The target is a PIN domain from Moraxella.

Target sequence: MTTYVIDTNVLLRYLLRDDERQYQLAKPYFISKQHNLYLPIHVLCEAVWFIKHRLKVPRCAIAALLTDLVASDNVITEKNSFDQGIAFLQNGGDFADGVIADFVCHLEDAVLLTFDKNASKIADKFNITNELL

Starting binder sequence: HLSESERAREILRGSYELNIAFIDYLKAIEKARDADEYDEILEELEEALDELAGDEPELRRLAESLAGSFANRRPLYIEVIEERARQ

Modelled complex:
């Protein structure tokens, strides 16, 4: 079974549908279960960045979109990082900050160092060792 | 010479460091005021990724993918920056 590694441009065409021709080319790869899709976590972070800045939609809409995107068993991503990113969105934070927080959880003797008071507060809620500058 | 376990652990650490750098510079773009500042951020990211990847082939492939994310989508990033500046 083939695994397609999806880059940010392909993902954005499917999610935004801002170019109908490219959307129709990408769509079969996202709806078919005849293969696996790998969405690297950095691709998801970049896609969320564009969605946030281009569409100016609320965090709950972004979280729902991402959750639907990875709902099928044939869609693969860094699950722990993804889940932490969703948790940050649901608590008024950013997806990418949750991803970094997950990395801290998997490194020995790691501390999340941040200037972001909100990210630090959410990290505390999830018991992620952090230091606010 | 590192053992297999030590090598795997270093590759994992390197991948986290590369992704962290990518995310940090992605956030730095939020403060960029024009294309010149974007290009400076991209250059700094490329240097950081090159240093973090070292000689490990898996890390070099990831670093290339991460740097490509900014380079390949420059027009899209500049469009966001310019639209924000008009507000």

All structures and outcomes described here come from computer predictions, not from experiments.

The first step applies F22H to the starting design, which is the initial reference. Phe22, in the binder's first helix, packs against the target's His42 and Glu46. The edit is predicted to weaken binding sharply. No reliable pose emerges, so new contacts cannot be read, but the smaller, more polar ring may fill this space poorly.

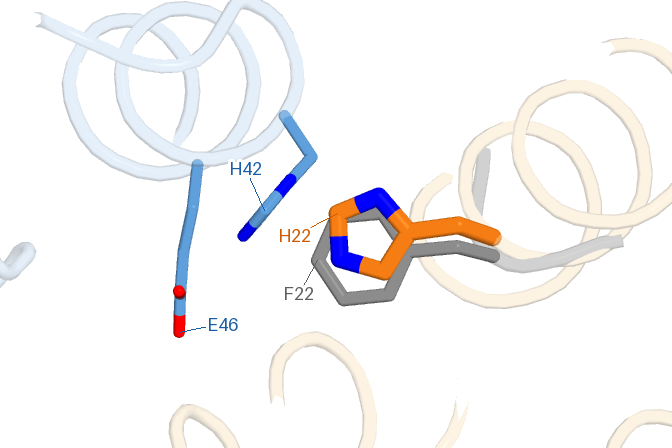
F22H overlaid on the reference pose, with the old side chain in gray, the new one in orange and the target's His42 and Glu46 in blue. Dashes in these pictures mark polar contacts in a single prediction; the text counts only contacts that most of the models share.

Next comes L26K, one helical turn along, where the binder's Leu26 lies against the target's Trp49 and makes a backbone hydrogen bond to it. Predicted binding is much weaker. The binder sits differently, and Lys26 finds no lasting contact. A charged group is probably hard to accommodate where leucine covered an aromatic surface.

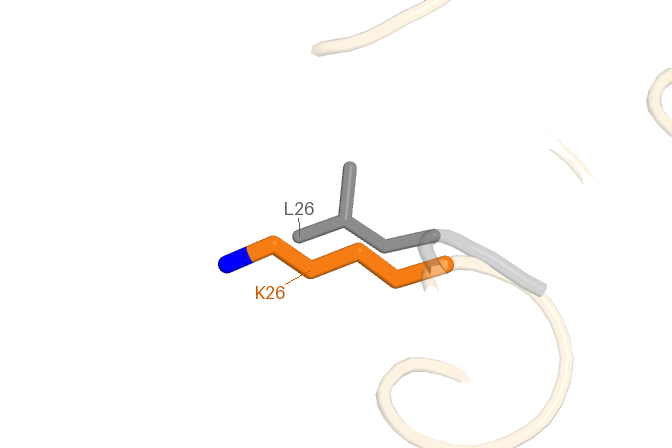
L26K, with the earlier binder overlaid on the new pose and no target residue near enough to draw.

F22E puts an acid in place of the ring that rests on the target's His42 and Glu46. This is predicted to weaken binding greatly. The pose changes, and Glu22 has no stable partner. Repulsion from Glu46 may contribute, but lost nonpolar packing would explain both the histidine and the glutamate results.

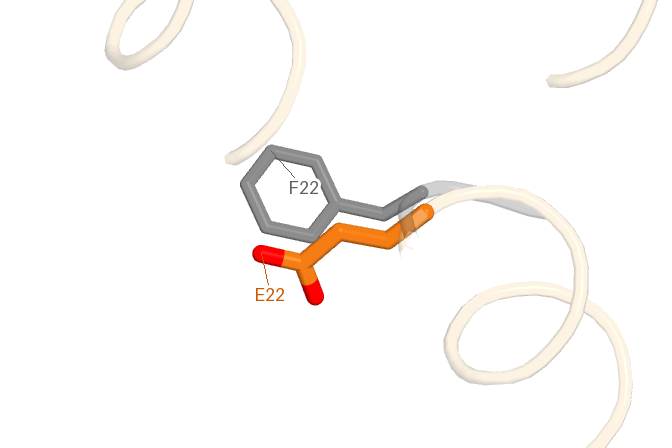
F22E, with the earlier binder overlaid on the new pose and no target residue within drawing range.

The following step combines L26K, at the contact with the target's Trp49, with E79I in the binder's third helix, where Glu79 only grazes the target's Arg54. The pair is predicted to weaken binding severely, and the model cannot place the binder with confidence. L26K alone already does great damage, so little can be inferred about Ile79.

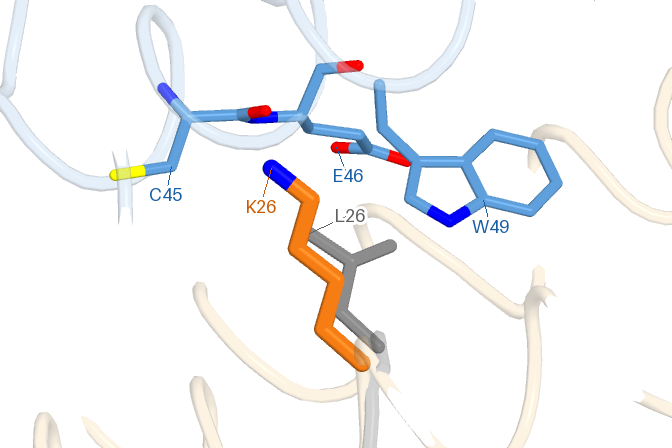
L26K overlaid on the reference pose, near the target's Cys45, Glu46 and Trp49.

K27Y replaces a first-helix lysine that forms a salt bridge with the target's Asp97. Predicted binding is essentially unchanged, and the reference keeps lysine. Tyr27 packs against Ala96 and Asp97 and hydrogen-bonds to Asp97, including its backbone. Elsewhere, the binder's Leu26 gains contact with Glu46 while its Val80 loses Arg54. The new interactions seem to offset the lost charge pair.

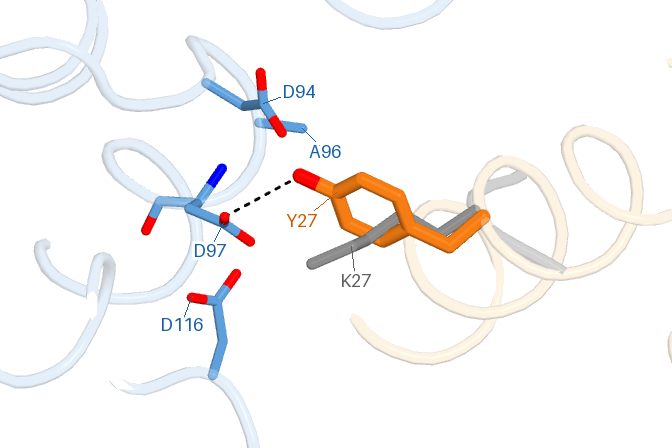
K27Y beside the target's Asp94, Ala96, Asp97 and Asp116.

N19T changes a first-helix asparagine that lies against the target's Phe103. The edit is predicted to strengthen binding, and this design becomes the reference. Thr19 touches the same ring, so the contacts alone do not explain the gain. Threonine's methyl group may suit an aromatic neighbor better than a polar amide does.

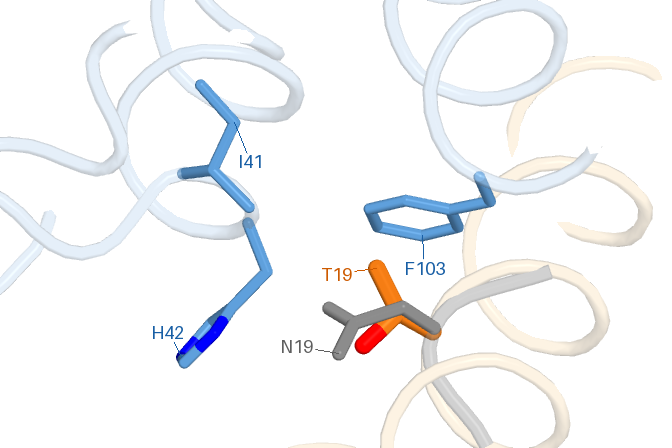
N19T with the target's Ile41, His42 and Phe103.

In the third helix, L66M alters a leucine that packs on the target's His42. Binding is predicted to stay about level, and the edit is not kept. Met66 makes the same contact, suggesting that either nonpolar shape serves here.

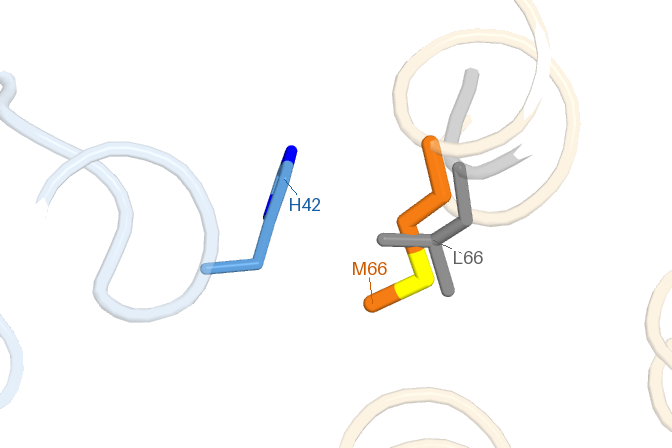
L66M next to the target's His42.

S65Q and V80K come together, both in the third helix. Ser65 brushes the target's His42, while Val80 sits against its Trp49, Phe50 and His53. The prediction is a large weakening of binding, with no dependable pose. Putting a charge among those rings is a plausible cause, although neither edit is tested alone.

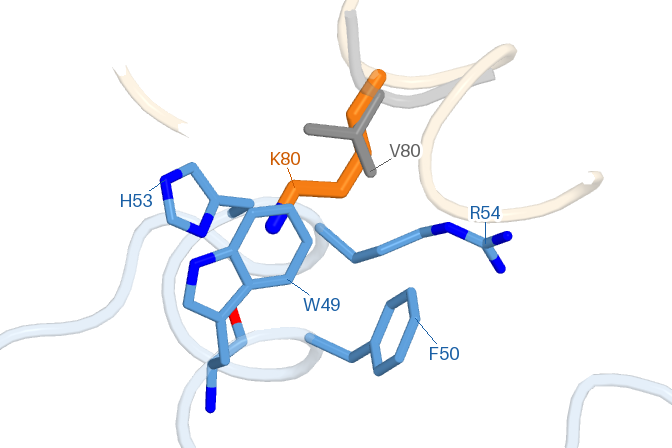
V80K overlaid on the reference pose, among the target's Trp49, Phe50, His53 and Arg54.

The next step pairs E17Y in the first helix with A71I in the third, and neither original residue contacts the target consistently. Together they are predicted to strengthen binding, so both enter the reference. Tyr17 now packs against Leu107, in a target loop, while Ile71 still makes no regular contact. The added nonpolar packing is a likely contributor, but Ile71 could act within the binder, and the effects cannot be separated.

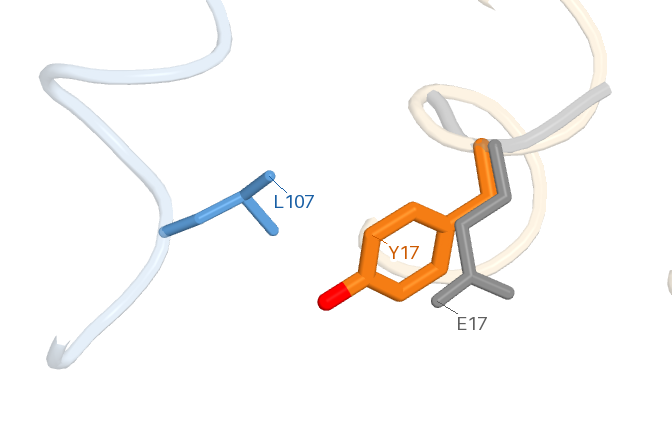
E17Y beside the target's Leu107.

E30F changes a first-helix glutamate that packs against the target's Trp49 and His53 and forms a salt bridge with its Lys52. Binding is predicted to weaken substantially. Phe30 retains only the His53 contact. A rigid, uncharged ring apparently cannot replace a side chain that both lies along Trp49 and pairs with the lysine.

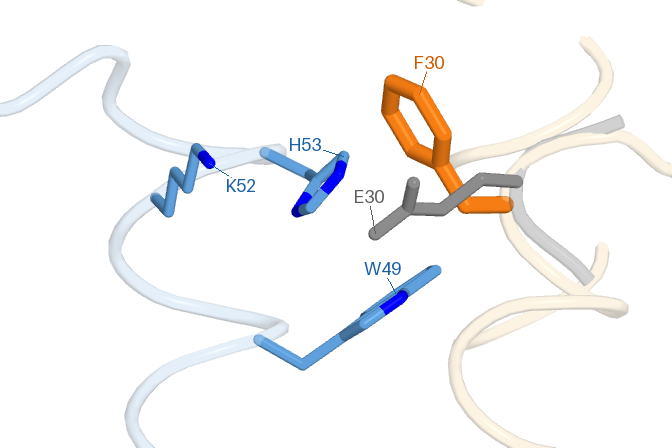
E30F with the target's Trp49, Lys52 and His53.

L26I and R73Y edit both contacting helices at once. Leu26 rests on the target's Trp49, while Arg73 packs on its Thr8, Asn9 and Glu46, with a hydrogen bond to Asn9 and a salt bridge to Glu46. The combination is predicted to weaken binding and is set aside. Ile26 touches Glu46 and Trp49 but lacks the backbone hydrogen bond, though the binder's Glu30 gains a hydrogen bond to Trp49. Tyr73 preserves the packing and hydrogen-bonds to Asp7 and the Asn9 backbone. The missing salt bridge may outweigh these gains, but either edit could be responsible.

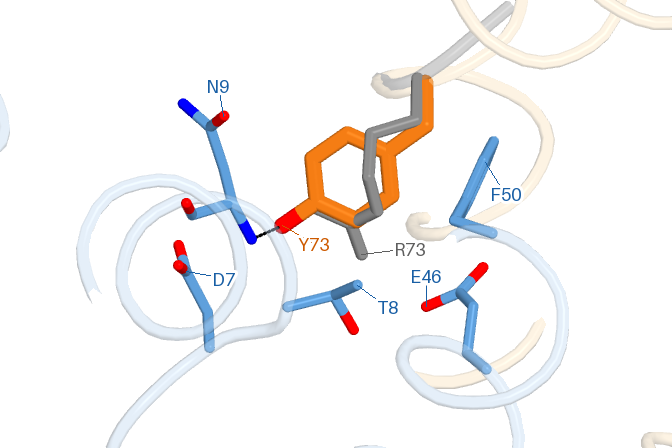
R73Y near the target's Asp7, Thr8, Asn9, Glu46 and Phe50.

Y16I and E30R lie far apart along the first helix. Tyr16 covers the target's Phe103, His106 and Leu107, and Glu30 engages its Trp49, Lys52 and His53. Predicted binding weakens steeply. Ile16 no longer reaches His106, and Arg30 merely skims His53. The binder's Arg13 also loses Leu107 and its Ile20 loses Ile100, although its Leu26 picks up Cys45. Both reduced packing and a positive charge near Lys52 could contribute.

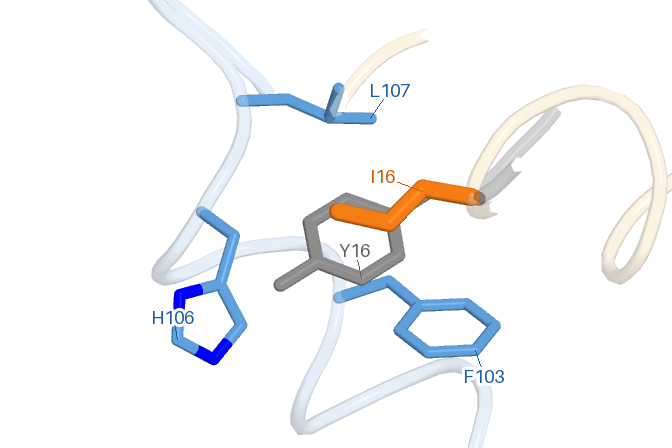
Y16I against the target's Phe103, His106 and Leu107.

L26Y tries an aromatic ring in place of the leucine on the target's Trp49. It is predicted to weaken binding heavily, and no trustworthy pose is found. Tyrosine may be too bulky here. Taken with the lysine result, this suggests a site selective for both size and nonpolar character.

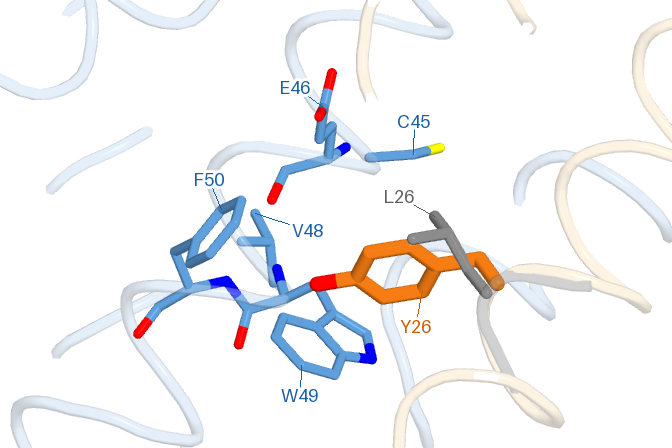
L26Y overlaid on the reference pose, near the target's Cys45, Glu46, Val48, Trp49 and Phe50.

L76M swaps a third-helix leucine that packs against the target's Phe50. The predicted effect on binding is negligible, and leucine stays. Met76 also reaches Phe50, probably offering a comparable nonpolar surface.

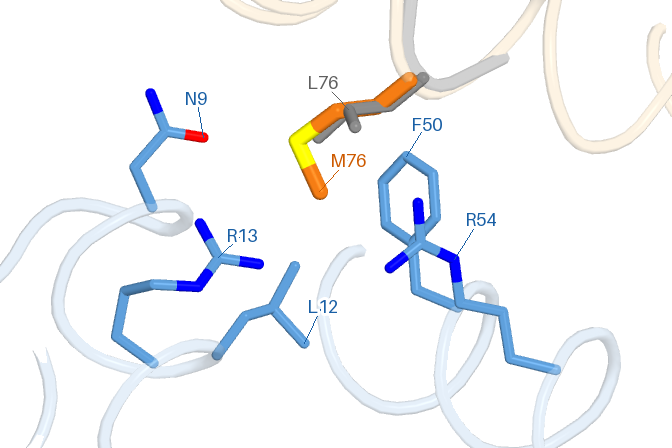
L76M with the target's Asn9, Leu12, Arg13, Phe50 and Arg54.

R13D and I23T follow, both in the first helix. The binder's Arg13 lies on the target's Leu107, and its Ile23 nestles among Cys45, Ala96, Val99 and Ile100. This step is predicted to weaken binding. Asp13 still touches Leu107, but Thr23 loses Val99. The binder's Arg9 gains a hydrogen bond to the His106 backbone and its Leu26 gains contact with Cys45, evidently without making up the loss. A smaller, polar residue probably fills the hydrophobic pocket less well, though the charge reversal may also matter.

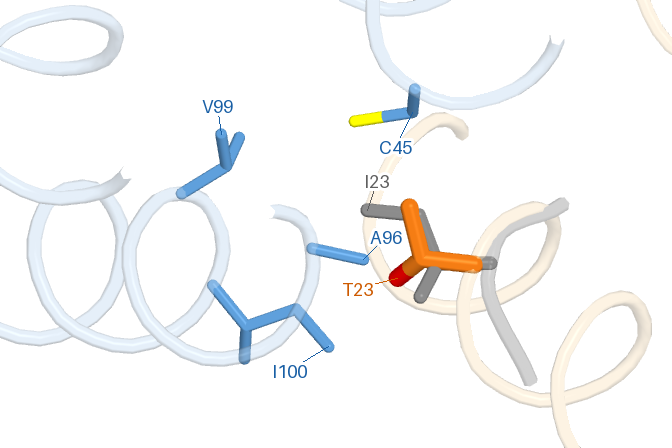
I23T among the target's Cys45, Ala96, Val99 and Ile100.

R13H changes only the binder arginine that rests on the target's Leu107. Predicted binding hardly moves, and the reference stands. His13 keeps that contact and adds a hydrogen bond to the His106 backbone. Arginine itself therefore appears dispensable here, and an extra hydrogen bond need not bring a gain.

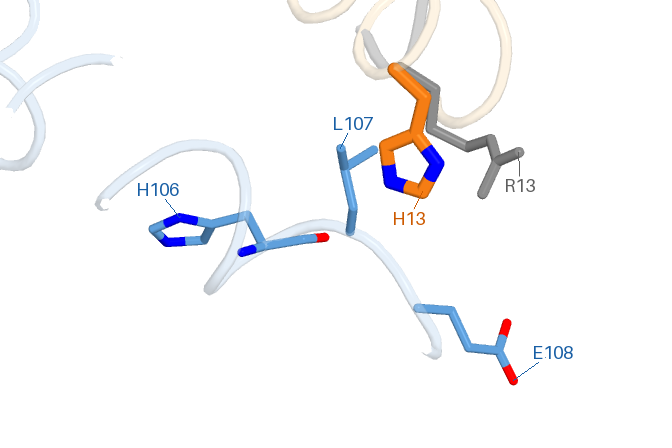
R13H beside the target's His106, Leu107 and Glu108.

Y16D places a short acid where the binder's tyrosine spans the target's Phe103, His106 and Leu107. Binding is predicted to weaken. Asp16 touches only Phe103. As in the Ile16 variant, the binder's Arg13 loses Leu107, its Ile20 loses Ile100 and its Leu26 gains Cys45. The repeated pattern suggests that a large ring here helps seat this stretch of helix.

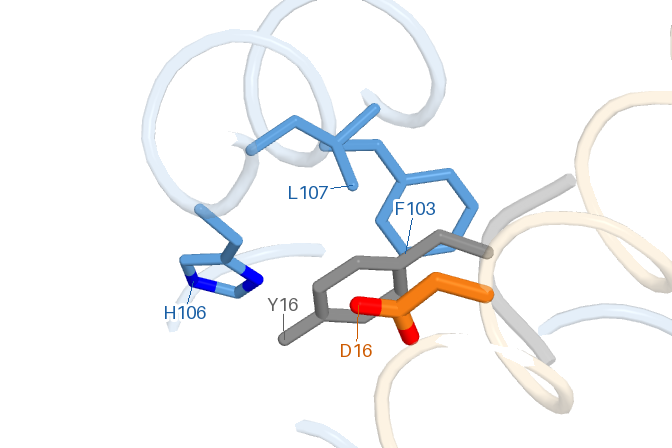
Y16D with the target's Phe103, His106 and Leu107.

Y16F is then paired with D24E. Tyr16 again starts against the target's Phe103, His106 and Leu107, while Asp24 has only a glancing contact with its Ile100. The pair is predicted to leave binding much as it is, and neither edit is adopted. Phe16 retains the tyrosine's partners, and Glu24 remains marginal. The ring thus seems to matter more than the hydroxyl.

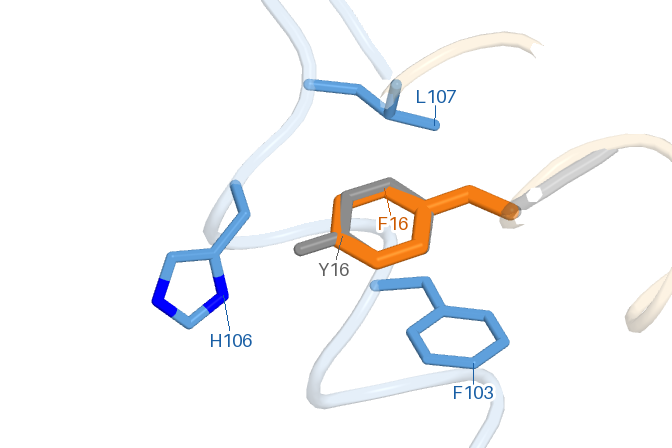
Y16F against the target's Phe103, His106 and Leu107.

E4P and A85R change residues near the binder's two ends, neither in regular contact with the target. No appreciable change in binding is predicted, and the reference is retained. Pro4 and Arg85 also stay out of the interface, which likely explains the indifference.

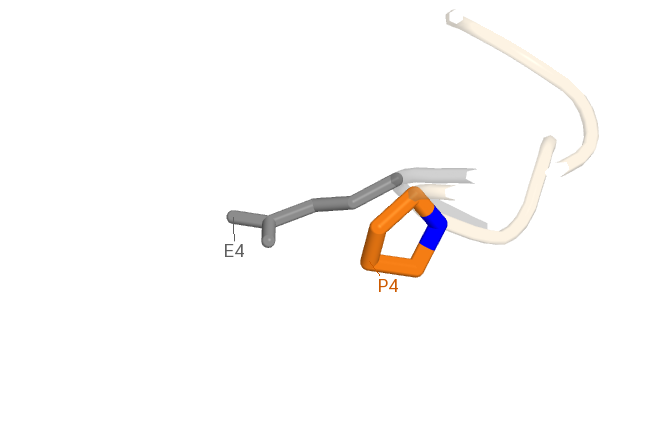
E4P, with no target residue close enough to show.

The best design overall carries N19T, E17Y and A71I. It is predicted to bind much more strongly than the starting design, with a confidently modelled interface.

Final binder sequence: HLSESERAREILRGSYYLTIAFIDYLKAIEKARDADEYDEILEELEEALDELAGDEPELRRLAESLAGSFINRRPLYIEVIEERARQ

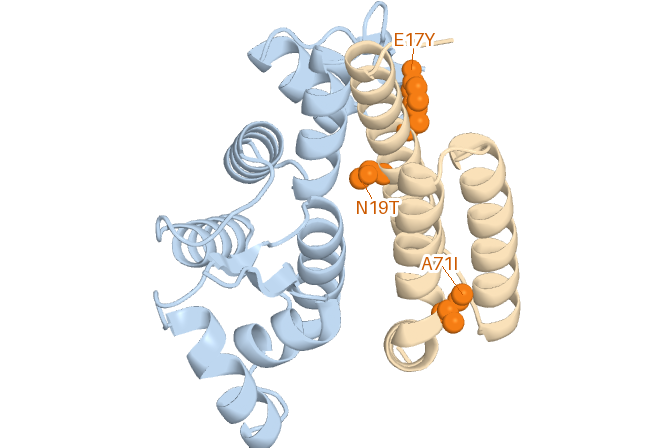
The whole final complex, with the target in pale blue, the binder in pale orange and the side chains that differ from the start as orange spheres.

Against this target, the predictions favor a first helix that lays closely fitting nonpolar side chains along the surface. The strongest single-edit evidence supports keeping the binder's Phe22 on the target's His42 and Glu46, its Leu26 on Trp49, and its Glu30 beside Trp49, Lys52 and His53. Around the target's Phe103 and Leu107, they favor an aromatic ring at binder position 16 and threonine over asparagine at 19. Tyr17 is favored too, though tested only with Ile71.

Paired edits give more tentative support to the binder's Ile23 in the pocket by the target's Val99, Val80 among the aromatic rings and Arg73 opposite Glu46. The binder's Ser69 and Tyr77 also hydrogen-bond to Glu46, and its Ile20 and Ile29 add packing, but none of these is varied. Histidine at binder position 13, tyrosine at 27 and methionine at 66 or 76 are tolerated without predicted gain. The predictions argue against polar or charged replacements at 22, lysine or a bulky ring at 26, loss of the acid at 30 and loss of the ring at 16.